# Shaping a nanobody against a VRR-NUC domain protein

A lone aspartate supplies the only acidic side chain in a mostly helical site on this target, a bacterial VRR-NUC domain-containing protein. All structures and binding effects described here come from computation, and none has been measured.

Target sequence: MAAEKQFENKVKGWLNQLKQDGQPIKFIKIWGGGFQKAGIPDLICCINGIYFEVELKASNGKPSELQEYNIRVTNEANGIGMILYPEGFDQFKNIVKGVIQCNIHIQGLTALKAANSNTKCAILTESKP

Starting nanobody: EVQLVESGGGVVQPGRSLRLSCAASGFDVGDYRMHWVRQAPGKGLEWIGNINLVDTTDYNPSLKSLVTISRDDSTNTLYLQMNSLRAEDTAIYYCARSDGYSTGIGAFTYWGKGTLVTVSS

Co-folded model of the target and the binder:
Amino acid sequence: MAAEKQFENKVKGWLNQLKQDGQPIKFIKIWGGGFQKAGIPDLICCINGIYFEVELKASNGKPSELQEYNIRVTNEANGIGMILYPEGFDQFKNIVKGVIQCNIHIQGLTALKAANSNTKCAILTESKP
Amino acid sequence: EVQLVESGGGVVQPGRSLRLSCAASGFDVGDYRMHWVRQAPGKGLEWIGNINLVDTTDYNPSLKSLVTISRDDSTNTLYLQMNSLRAEDTAIYYCARSDGYSTGIGAFTYWGKGTLVTVSS
């Protein structure tokens, strides 16, 4: 619990540095209070128009079956879903930077088609089990 | 502790090229906006340019054709490539870190000690 929260603060801290640097990023920490659908990830991000779902785990944490299902559905929908462990943080940074560096032209619905055809954008949805 | 150490300065002939290095410690150079600044003898500080967290560079318009900023995350080192050096490029060259988007030198939080470049025939 404490290690997972420490890792969460590290990830949010880095995302805030990108935001303060003026990069095209918005993220929201999801809290469990009030109304919540089961399996909703810890972080939801929009990075250069791309939807991210990120479940944060300490190195010894296990995802639930519902978390794994929601991540899979996100990836099938051409978002970027992952379970992120501390050991994968450098790879996460590279994925985010790569999405930002990709010259994606988002003009309504056609921007999503252009992003899917851009081989210059090496988007990895890899997560550590 | 954050440290920045510049190197690669020295005496160079006009028309030559020179690459300066800035070795960073205490932080990852790829996680911050990094700057080069110079100070000619008897002059104020002159901003050269920066590189942001996603490797986009921005340069002082008066120097844009003469300089290139890059970095190598594997060695945690920032670089300044200078071409076609002139006598007026004689200066102490500093690298610096800012903690976000900055519009002025006064917002830079950490500085190196500088490296002297002398352009002389």
């Amino acid at each position: 619990m404490a290690a997972e929260k420490q890792f969460e603060n590290k990830v949010k801290g880095w995302l805030n540095q990108l935001k303060q640097d003026g990069q095209p990023i918005k993220f929201i920490k999801i809290w469990g209070g009030g109304f919540q659908k089961a399996g909703i990830p810890d972080l939801i991000c929009c990075i250069n128009g791309i939807y991210f779902e990120v479940e944060l785990k300490a190195s010894n944490g296990k995802p639930s079956e519902l978390q794994e299902y929601n991540i899979r559905v996100t990836n099938e929908a051409n978002g970027i879903g992952m379970i992120l462990y501390p050991e994968g943080f450098d790879q996460f940074k590279n994925i985010v930077k790569g999405v930002i560096q990709c010259n994606i032209h988002i003009q309504g619905l056609t921007a999503l088609k252009a992003a899917n055809s851009n081989t210059k954008c090496a988007i990895l949805t890899e997560s550590k089990p | 502790e954050v440290q920045l150490v510049e190197s690669g300065g020295g005496v160079v002939q006009p028309g030559r090229s020179l690459r300066l290095s800035c070795a960073a410690s205490g932080f990852d150079v790829g996680d911050y906006r990094m700057h080069w600044v110079r100070q000619a003898p008897g002059k104020g500080l002159e901003w050269i340019g920066n590189i942001n967290l996603v490797d986009t560079t921005d340069y002082n318009p008066s120097l844009k054709s003469l300089v290139t900023i890059s970095r190598d995350d594997s060695t945690n080192t920032l670089y300044l490539q200078m071409n076609s050096l002139r006598a007026e490029d004689t200066a102490i060259y500093y690298c610096a870190r800012s903690d976000g988007y900055s519009t002025g030198i006064g917002a830079f939080t950490y500085w190196g000690k500088g490296t002297l470049v002398t352009v002389s025939s």

Numbering runs sequentially along each chain, without an antibody scheme, making that aspartate the target's Asp21. Each mutant alters the working design, the best nanobody so far, in its binding loops (CDRs).

## Mutant 1: L53I

The binder's Leu53, in CDR2, rests against target Gln17, Leu18 and Asp21. What does its isomer isoleucine do here?

Result: The mutant is predicted to bind better and becomes the working design. Ile53 keeps those contacts and adds a backbone hydrogen bond to Asp21, while binder Asp31 settles against target Trp14. Branching nearer the backbone may seat the loop better.

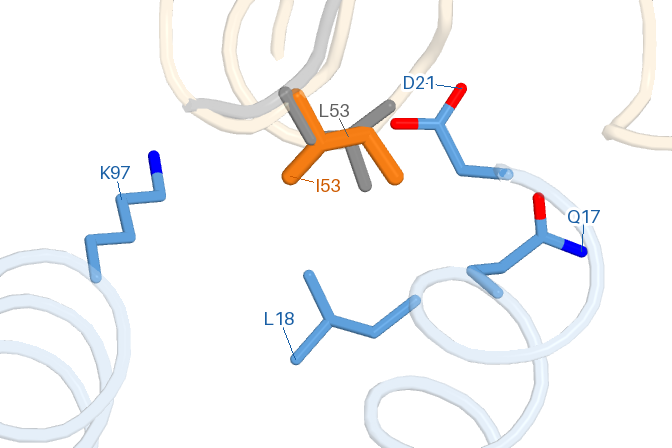
L53I, with the old side chain gray, the new one orange, and target Gln17, Leu18, Asp21 and Lys97 blue. These views use one predicted model apiece and draw its polar contacts as dashes; a bond that most other predictions lack is treated as absent in the text.

## Mutant 2: D55T and Y101N

Asp55 in CDR2 grazes target Gln101, and Tyr101 in CDR3 grazes target Gln20. How do two small, neutral polar residues compare?

Result: The score is essentially level, so neither change is kept. Thr55 hydrogen-bonds to target Gln101, and Asn101 meets target Asp21 and bonds backbone to backbone with Gln20. New contacts need not bring a net gain.

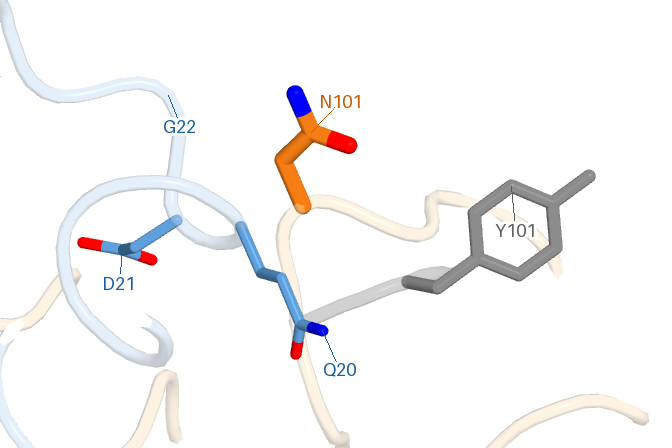
Y101N near target Gln20, Asp21 and Gly22, with the old binder laid onto the new pose.

## Mutant 3: D28P and I53L

Asp28 in CDR1 brushes target Lys93, while binder Ile53 lies against target Gln17, Leu18 and Asp21. What follows from introducing proline and restoring leucine?

Result: The modelled interaction gets weaker. Pro28 has no lasting contact, and Leu53 loses the backbone bond to Asp21. Given the first mutant, leucine probably explains at least part of the loss.

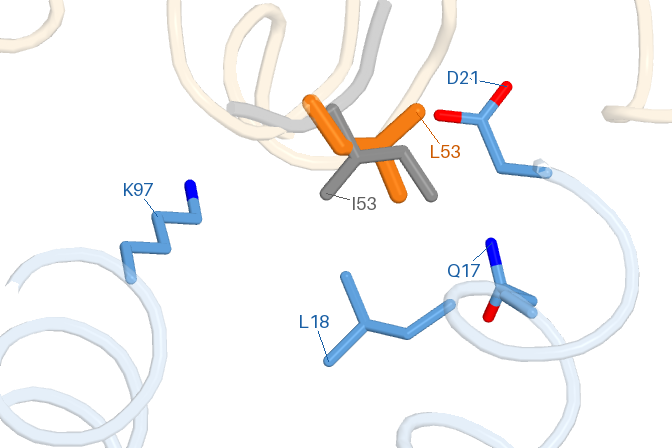
I53L among target Gln17, Leu18, Asp21 and Lys97.

## Mutant 4: R33K

Arg33 in CDR1 forms a salt bridge with target Asp21 and hydrogen-bonds to its backbone. How does lysine, also positive, fare?

Result: This mutant is inferior by the score, and its pose is uncertain. Charge alone seems insufficient, perhaps because arginine's broad guanidinium group can reach side chain and backbone together.

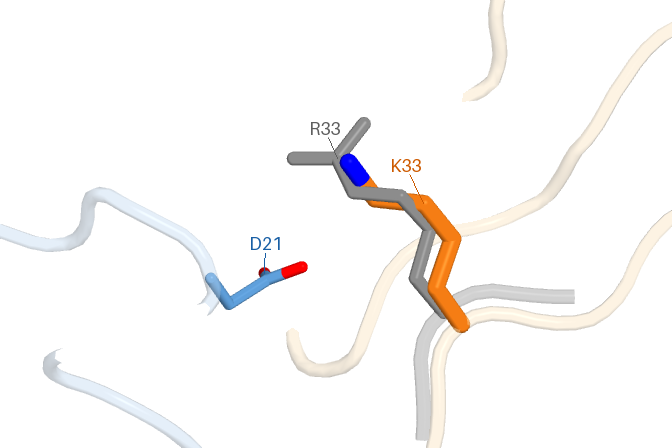
R33K beside target Asp21.

## Mutant 5: V54T

Val54 in CDR2 nestles among target Gln23, Lys97 and Ile100, with a backbone hydrogen bond to target Gln101. What happens when one methyl becomes a hydroxyl?

Result: The nanobody is predicted to bind far worse and cannot be placed reliably. Since the shapes are similar, the cost of burying a polar group is a likely cause.

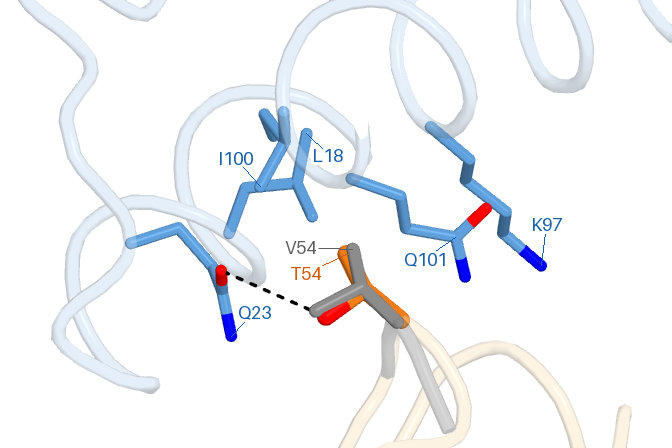
V54T among target Gln23, Lys97, Ile100 and Gln101.

## Mutant 6: I53E and V54Y

Binder Ile53 and Val54 together cover a patch that includes target Leu18, Asp21 and Ile100. What do an acid and an aromatic ring do there?

Result: The modelled interaction gets much weaker, with no dependable pose. Glutamate may repel Asp21 and tyrosine may be too large, but their effects cannot be separated.

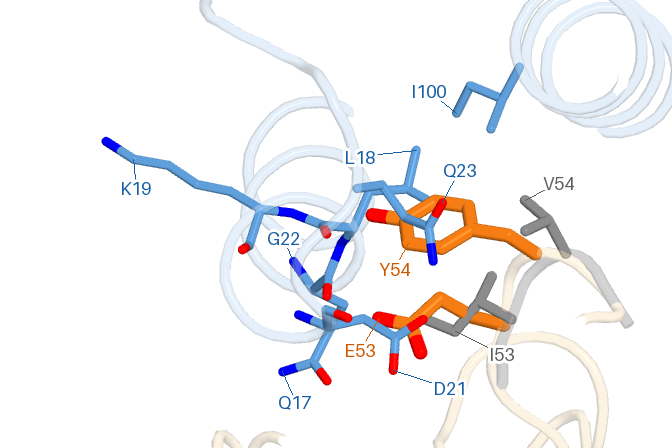
I53E and V54Y laid onto the earlier pose, near target Leu18, Asp21, Gln23 and Ile100.

## Mutant 7: D99S and G100L

Asp99 and Gly100 in CDR3 both skim target Gln17 and Gln20. How do serine and leucine compare?

Result: The pair is inferior by the score. The pose is too uncertain for contacts to explain why.

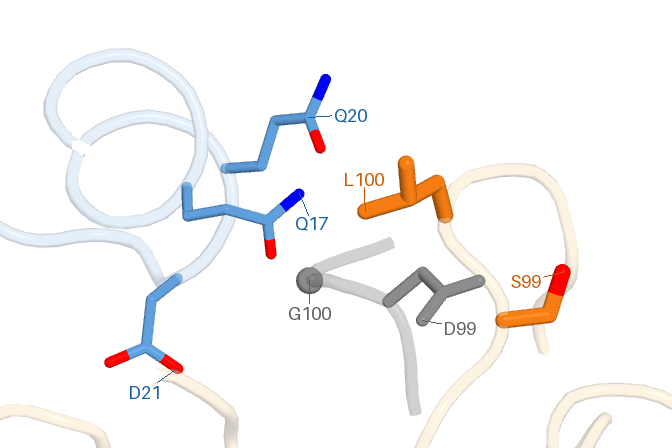
D99S and G100L laid onto the earlier pose, near target Gln17, Gln20 and Asp21.

## Mutant 8: D31L and Y32A

In CDR1, Asp31 touches and hydrogen-bonds to target Trp14 and forms a salt bridge with target Lys93. Its neighbour Tyr32 leans on target Gln17. What if both become aliphatic?

Result: Far worse binding is predicted, and no trustworthy pose emerges. Leucine cannot make aspartate's polar bonds and alanine lacks tyrosine's surface, so either change could be responsible.

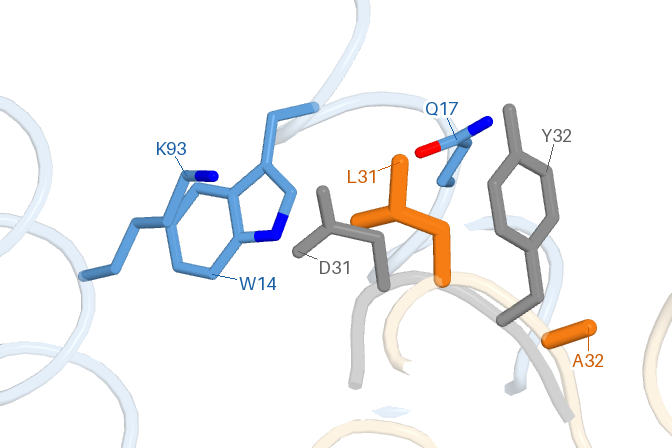
D31L and Y32A beside target Trp14, Gln17 and Lys93.

## Mutant 9: G100K and Y101K

In CDR3, Gly100 lightly touches target Gln17 and Gln20, and Tyr101 just reaches Gln20. What do two lysines do?

Result: The modelled interaction gets stronger, and both changes join L53I in the working design. Lys100 lies along target Gln20, while Lys101 bonds backbone to backbone with Gln20 and contacts target Asp21. Binder Arg33 also presses against Asp21, and binder Asp99 gains a backbone hydrogen bond to target Gln17. Positive charge near Asp21 may help, since Asn101 made similar contacts without a gain, but neither lysine is tested alone.

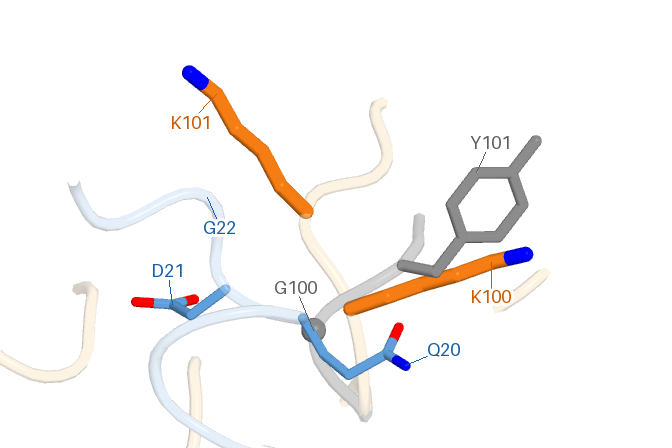
G100K and Y101K near target Gln20, Asp21 and Gly22, with the old binder laid onto the new pose.

## Mutant 10: D55G and G104N

Asp55 in CDR2 grazes target Gln101, while Gly104 in CDR3 has no regular partner. What if one loop gains a glycine and the other loses one?

Result: Superior by the score, this mutant becomes the working design. Neither new residue holds a target contact. Binder Lys100 eases away from target Gln20, and framework Arg71 approaches the target's similarly charged Lys97. These contacts do not explain the gain.

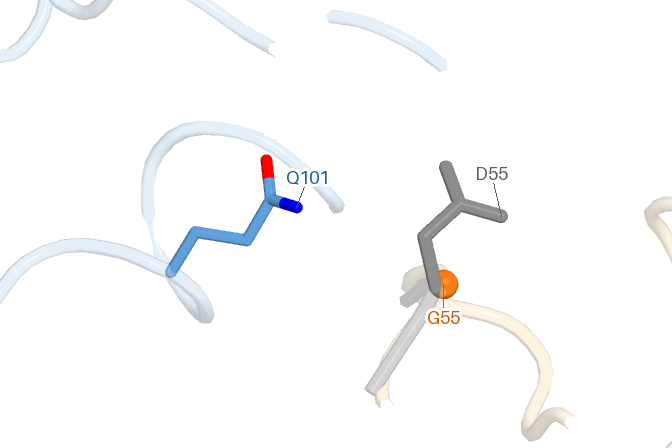
D55G near target Gln101.

## Mutant 11: N52Y and K100Y

Asn52 in CDR2 brushes target Asp21 and Gln23, and Lys100 in CDR3 now only skims target Gln20. How does tyrosine fare at both positions?

Result: The mutant is predicted to bind much worse, and its placement is unresolved. A ring may crowd the interface, or the lost positive charge may matter.

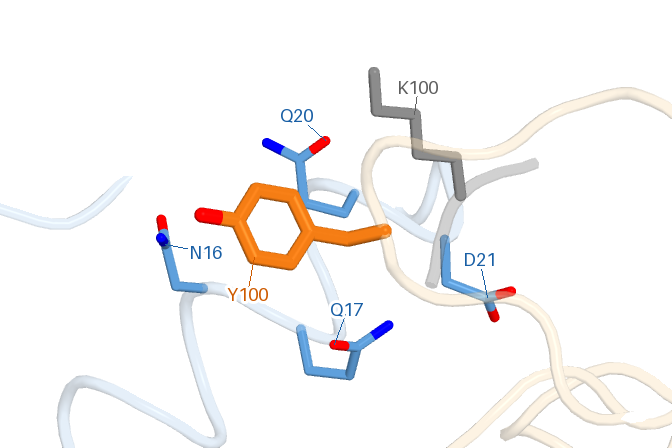
K100Y laid onto the earlier pose, near target Asn16, Gln17, Gln20 and Asp21.

## Mutant 12: G55D and I105V

Neither Gly55 in CDR2 nor Ile105 in CDR3 consistently meets the target. What comes of restoring aspartate and shortening isoleucine to valine?

Result: Predicted binding is about the same, and the working design stands. Asp55 grazes target Gln101 again, Val105 stays clear, and binder Arg71 leaves target Lys97. This hints that glycine at position 55 was not essential to the earlier gain.

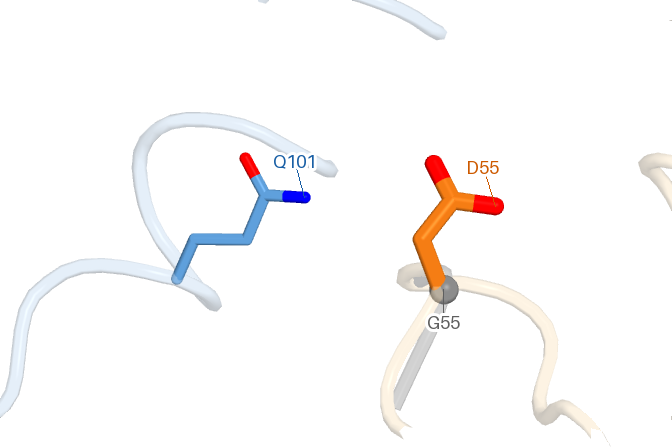
G55D near target Gln101.

## Mutant 13: V54T

Binder Val54 now sits against target Gln23, Lys97, Ile100 and Gln101, retaining its backbone bond to Gln101. How does threonine fare in this updated setting?

Result: It is again far inferior by the score. This time a pose is available, in which Thr54 keeps the other contacts but loses Gln23. Two losses from this change alone suggest that the spot favors a nonpolar side chain.

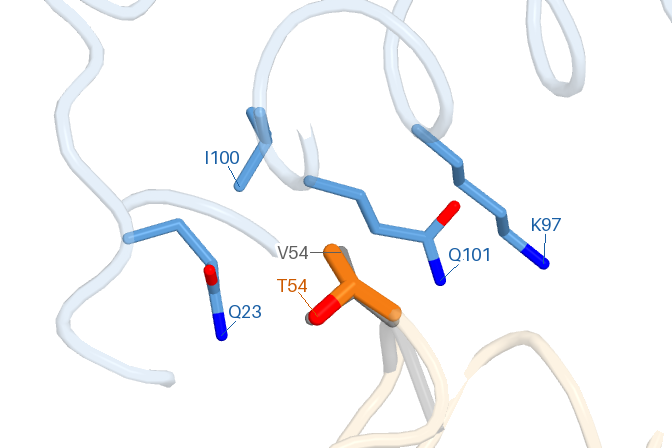
V54T beside target Gln23, Lys97, Ile100 and Gln101.

## Mutant 14: N52S and S102T

Asn52 in CDR2 sits at the edge of target Asp21 and Gln23, while Ser102 in CDR3 has no stable contact. What do two modest polar swaps do?

Result: The nanobody is predicted to bind better, and both changes are kept. Ser52 touches the same residues lightly, Thr102 stays off the target, and binder Lys100 returns to lie along target Gln20. The benefit may come indirectly through loop shape, from either change.

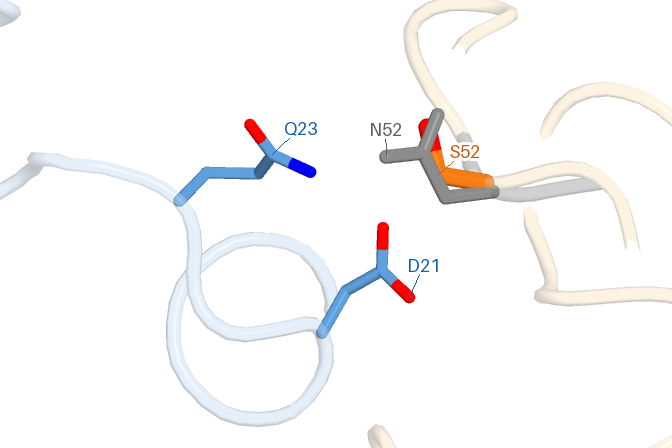
N52S beside target Asp21 and Gln23.

## Mutant 15: S52D and I53L

Binder Ser52 borders target Asp21 and Gln23. Its neighbour Ile53 covers target Gln17, Leu18 and Asp21, with backbone bonds to Asp21 and Lys97. What if they become aspartate and leucine?

Result: The modelled interaction gets far weaker. Asp52 hydrogen-bonds to Gln23 but puts negative charge beside Asp21, and Leu53 loses the backbone bonds. Binder Arg33 releases the Asp21 backbone, and binder Lys100 withdraws from target Gln20. Repulsion probably compounds the leucine penalty seen earlier.

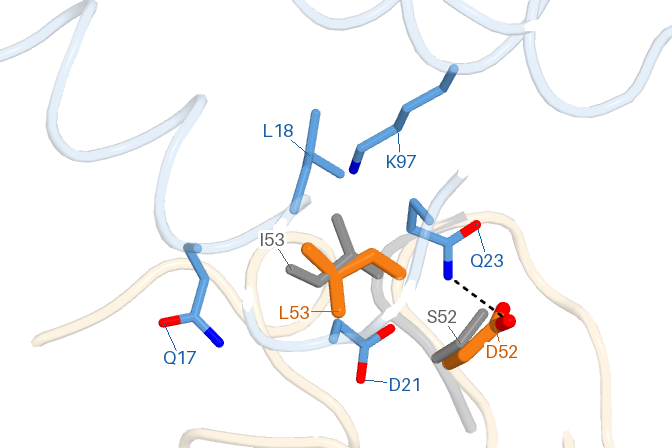
S52D and I53L among target Gln17, Leu18, Asp21, Gln23 and Lys97.

## Mutant 16: G30R and D99Y

Gly30 in CDR1 and Asp99 in CDR3 make backbone hydrogen bonds to target Lys97 and Gln17, respectively. What do larger side chains do here?

Result: The mutant is far inferior by the score, and its pose shifts. Arg30 keeps its bond but brings positive charge close to Lys97. Tyr99 trades its backbone bond for a hydrogen bond to target Asn16 and contact with target Gln17 and Gln20. Repulsion, bulk or both may be responsible.

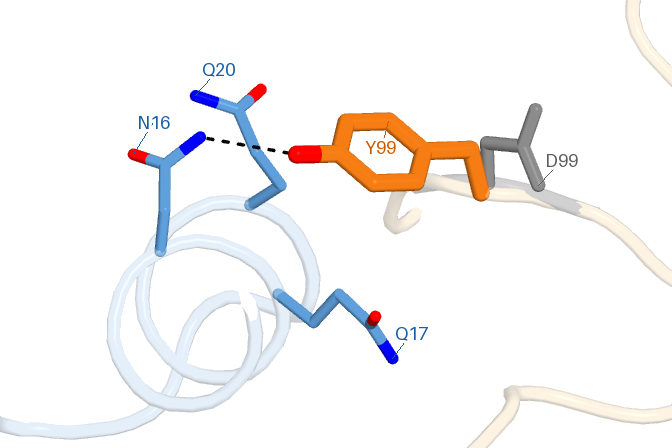
D99Y near target Asn16, Gln17 and Gln20.

## What this target wants

Mutant 14 is the best design overall, carrying N52S, L53I, D55G, G100K, Y101K, S102T and G104N. It is predicted to bind far better than the starting nanobody, with moderate confidence in the modelled interface.

Final sequence: EVQLVESGGGVVQPGRSLRLSCAASGFDVGDYRMHWVRQAPGKGLEWIGNISIVGTTDYNPSLKSLVTISRDDSTNTLYLQMNSLRAEDTAIYYCARSDKKTTNIGAFTYWGKGTLVTVSS

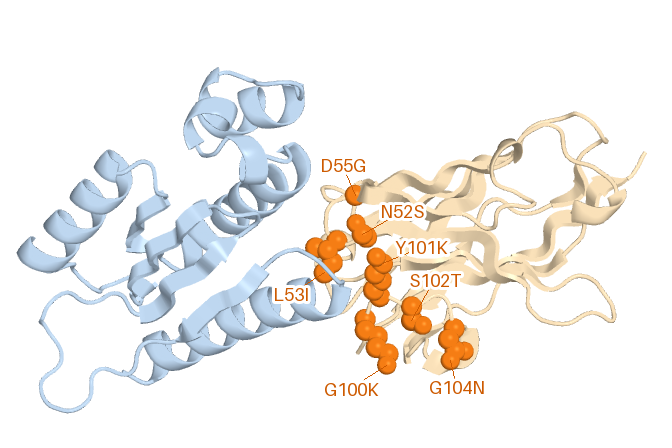
The final complex, with the target pale blue, the binder pale orange and the changed side chains as orange spheres.

The predictions favor a branched, nonpolar pair in CDR2, with Ile53 over target Leu18 and Val54 against target Ile100. Around them they favor complementary charges in CDR1: Asp31 for target Trp14 and Lys93, and Arg33 for target Asp21. Binder Gly30 and Tyr32 add contacts with target Lys97 and Gln17, respectively. In CDR3, the preferred combination is Asp99, Lys100 and Lys101, running along target Gln17, Gln20 and Asp21.

They disfavor even conservative swaps in the binder's central contacts: lysine at 33, leucine at 53 and especially threonine at 54. Paired changes suggest, less firmly, keeping binder position 52 small and neutral, and avoiding a large ring at 54, acids beside target Asp21 and a positive side chain at binder position 30.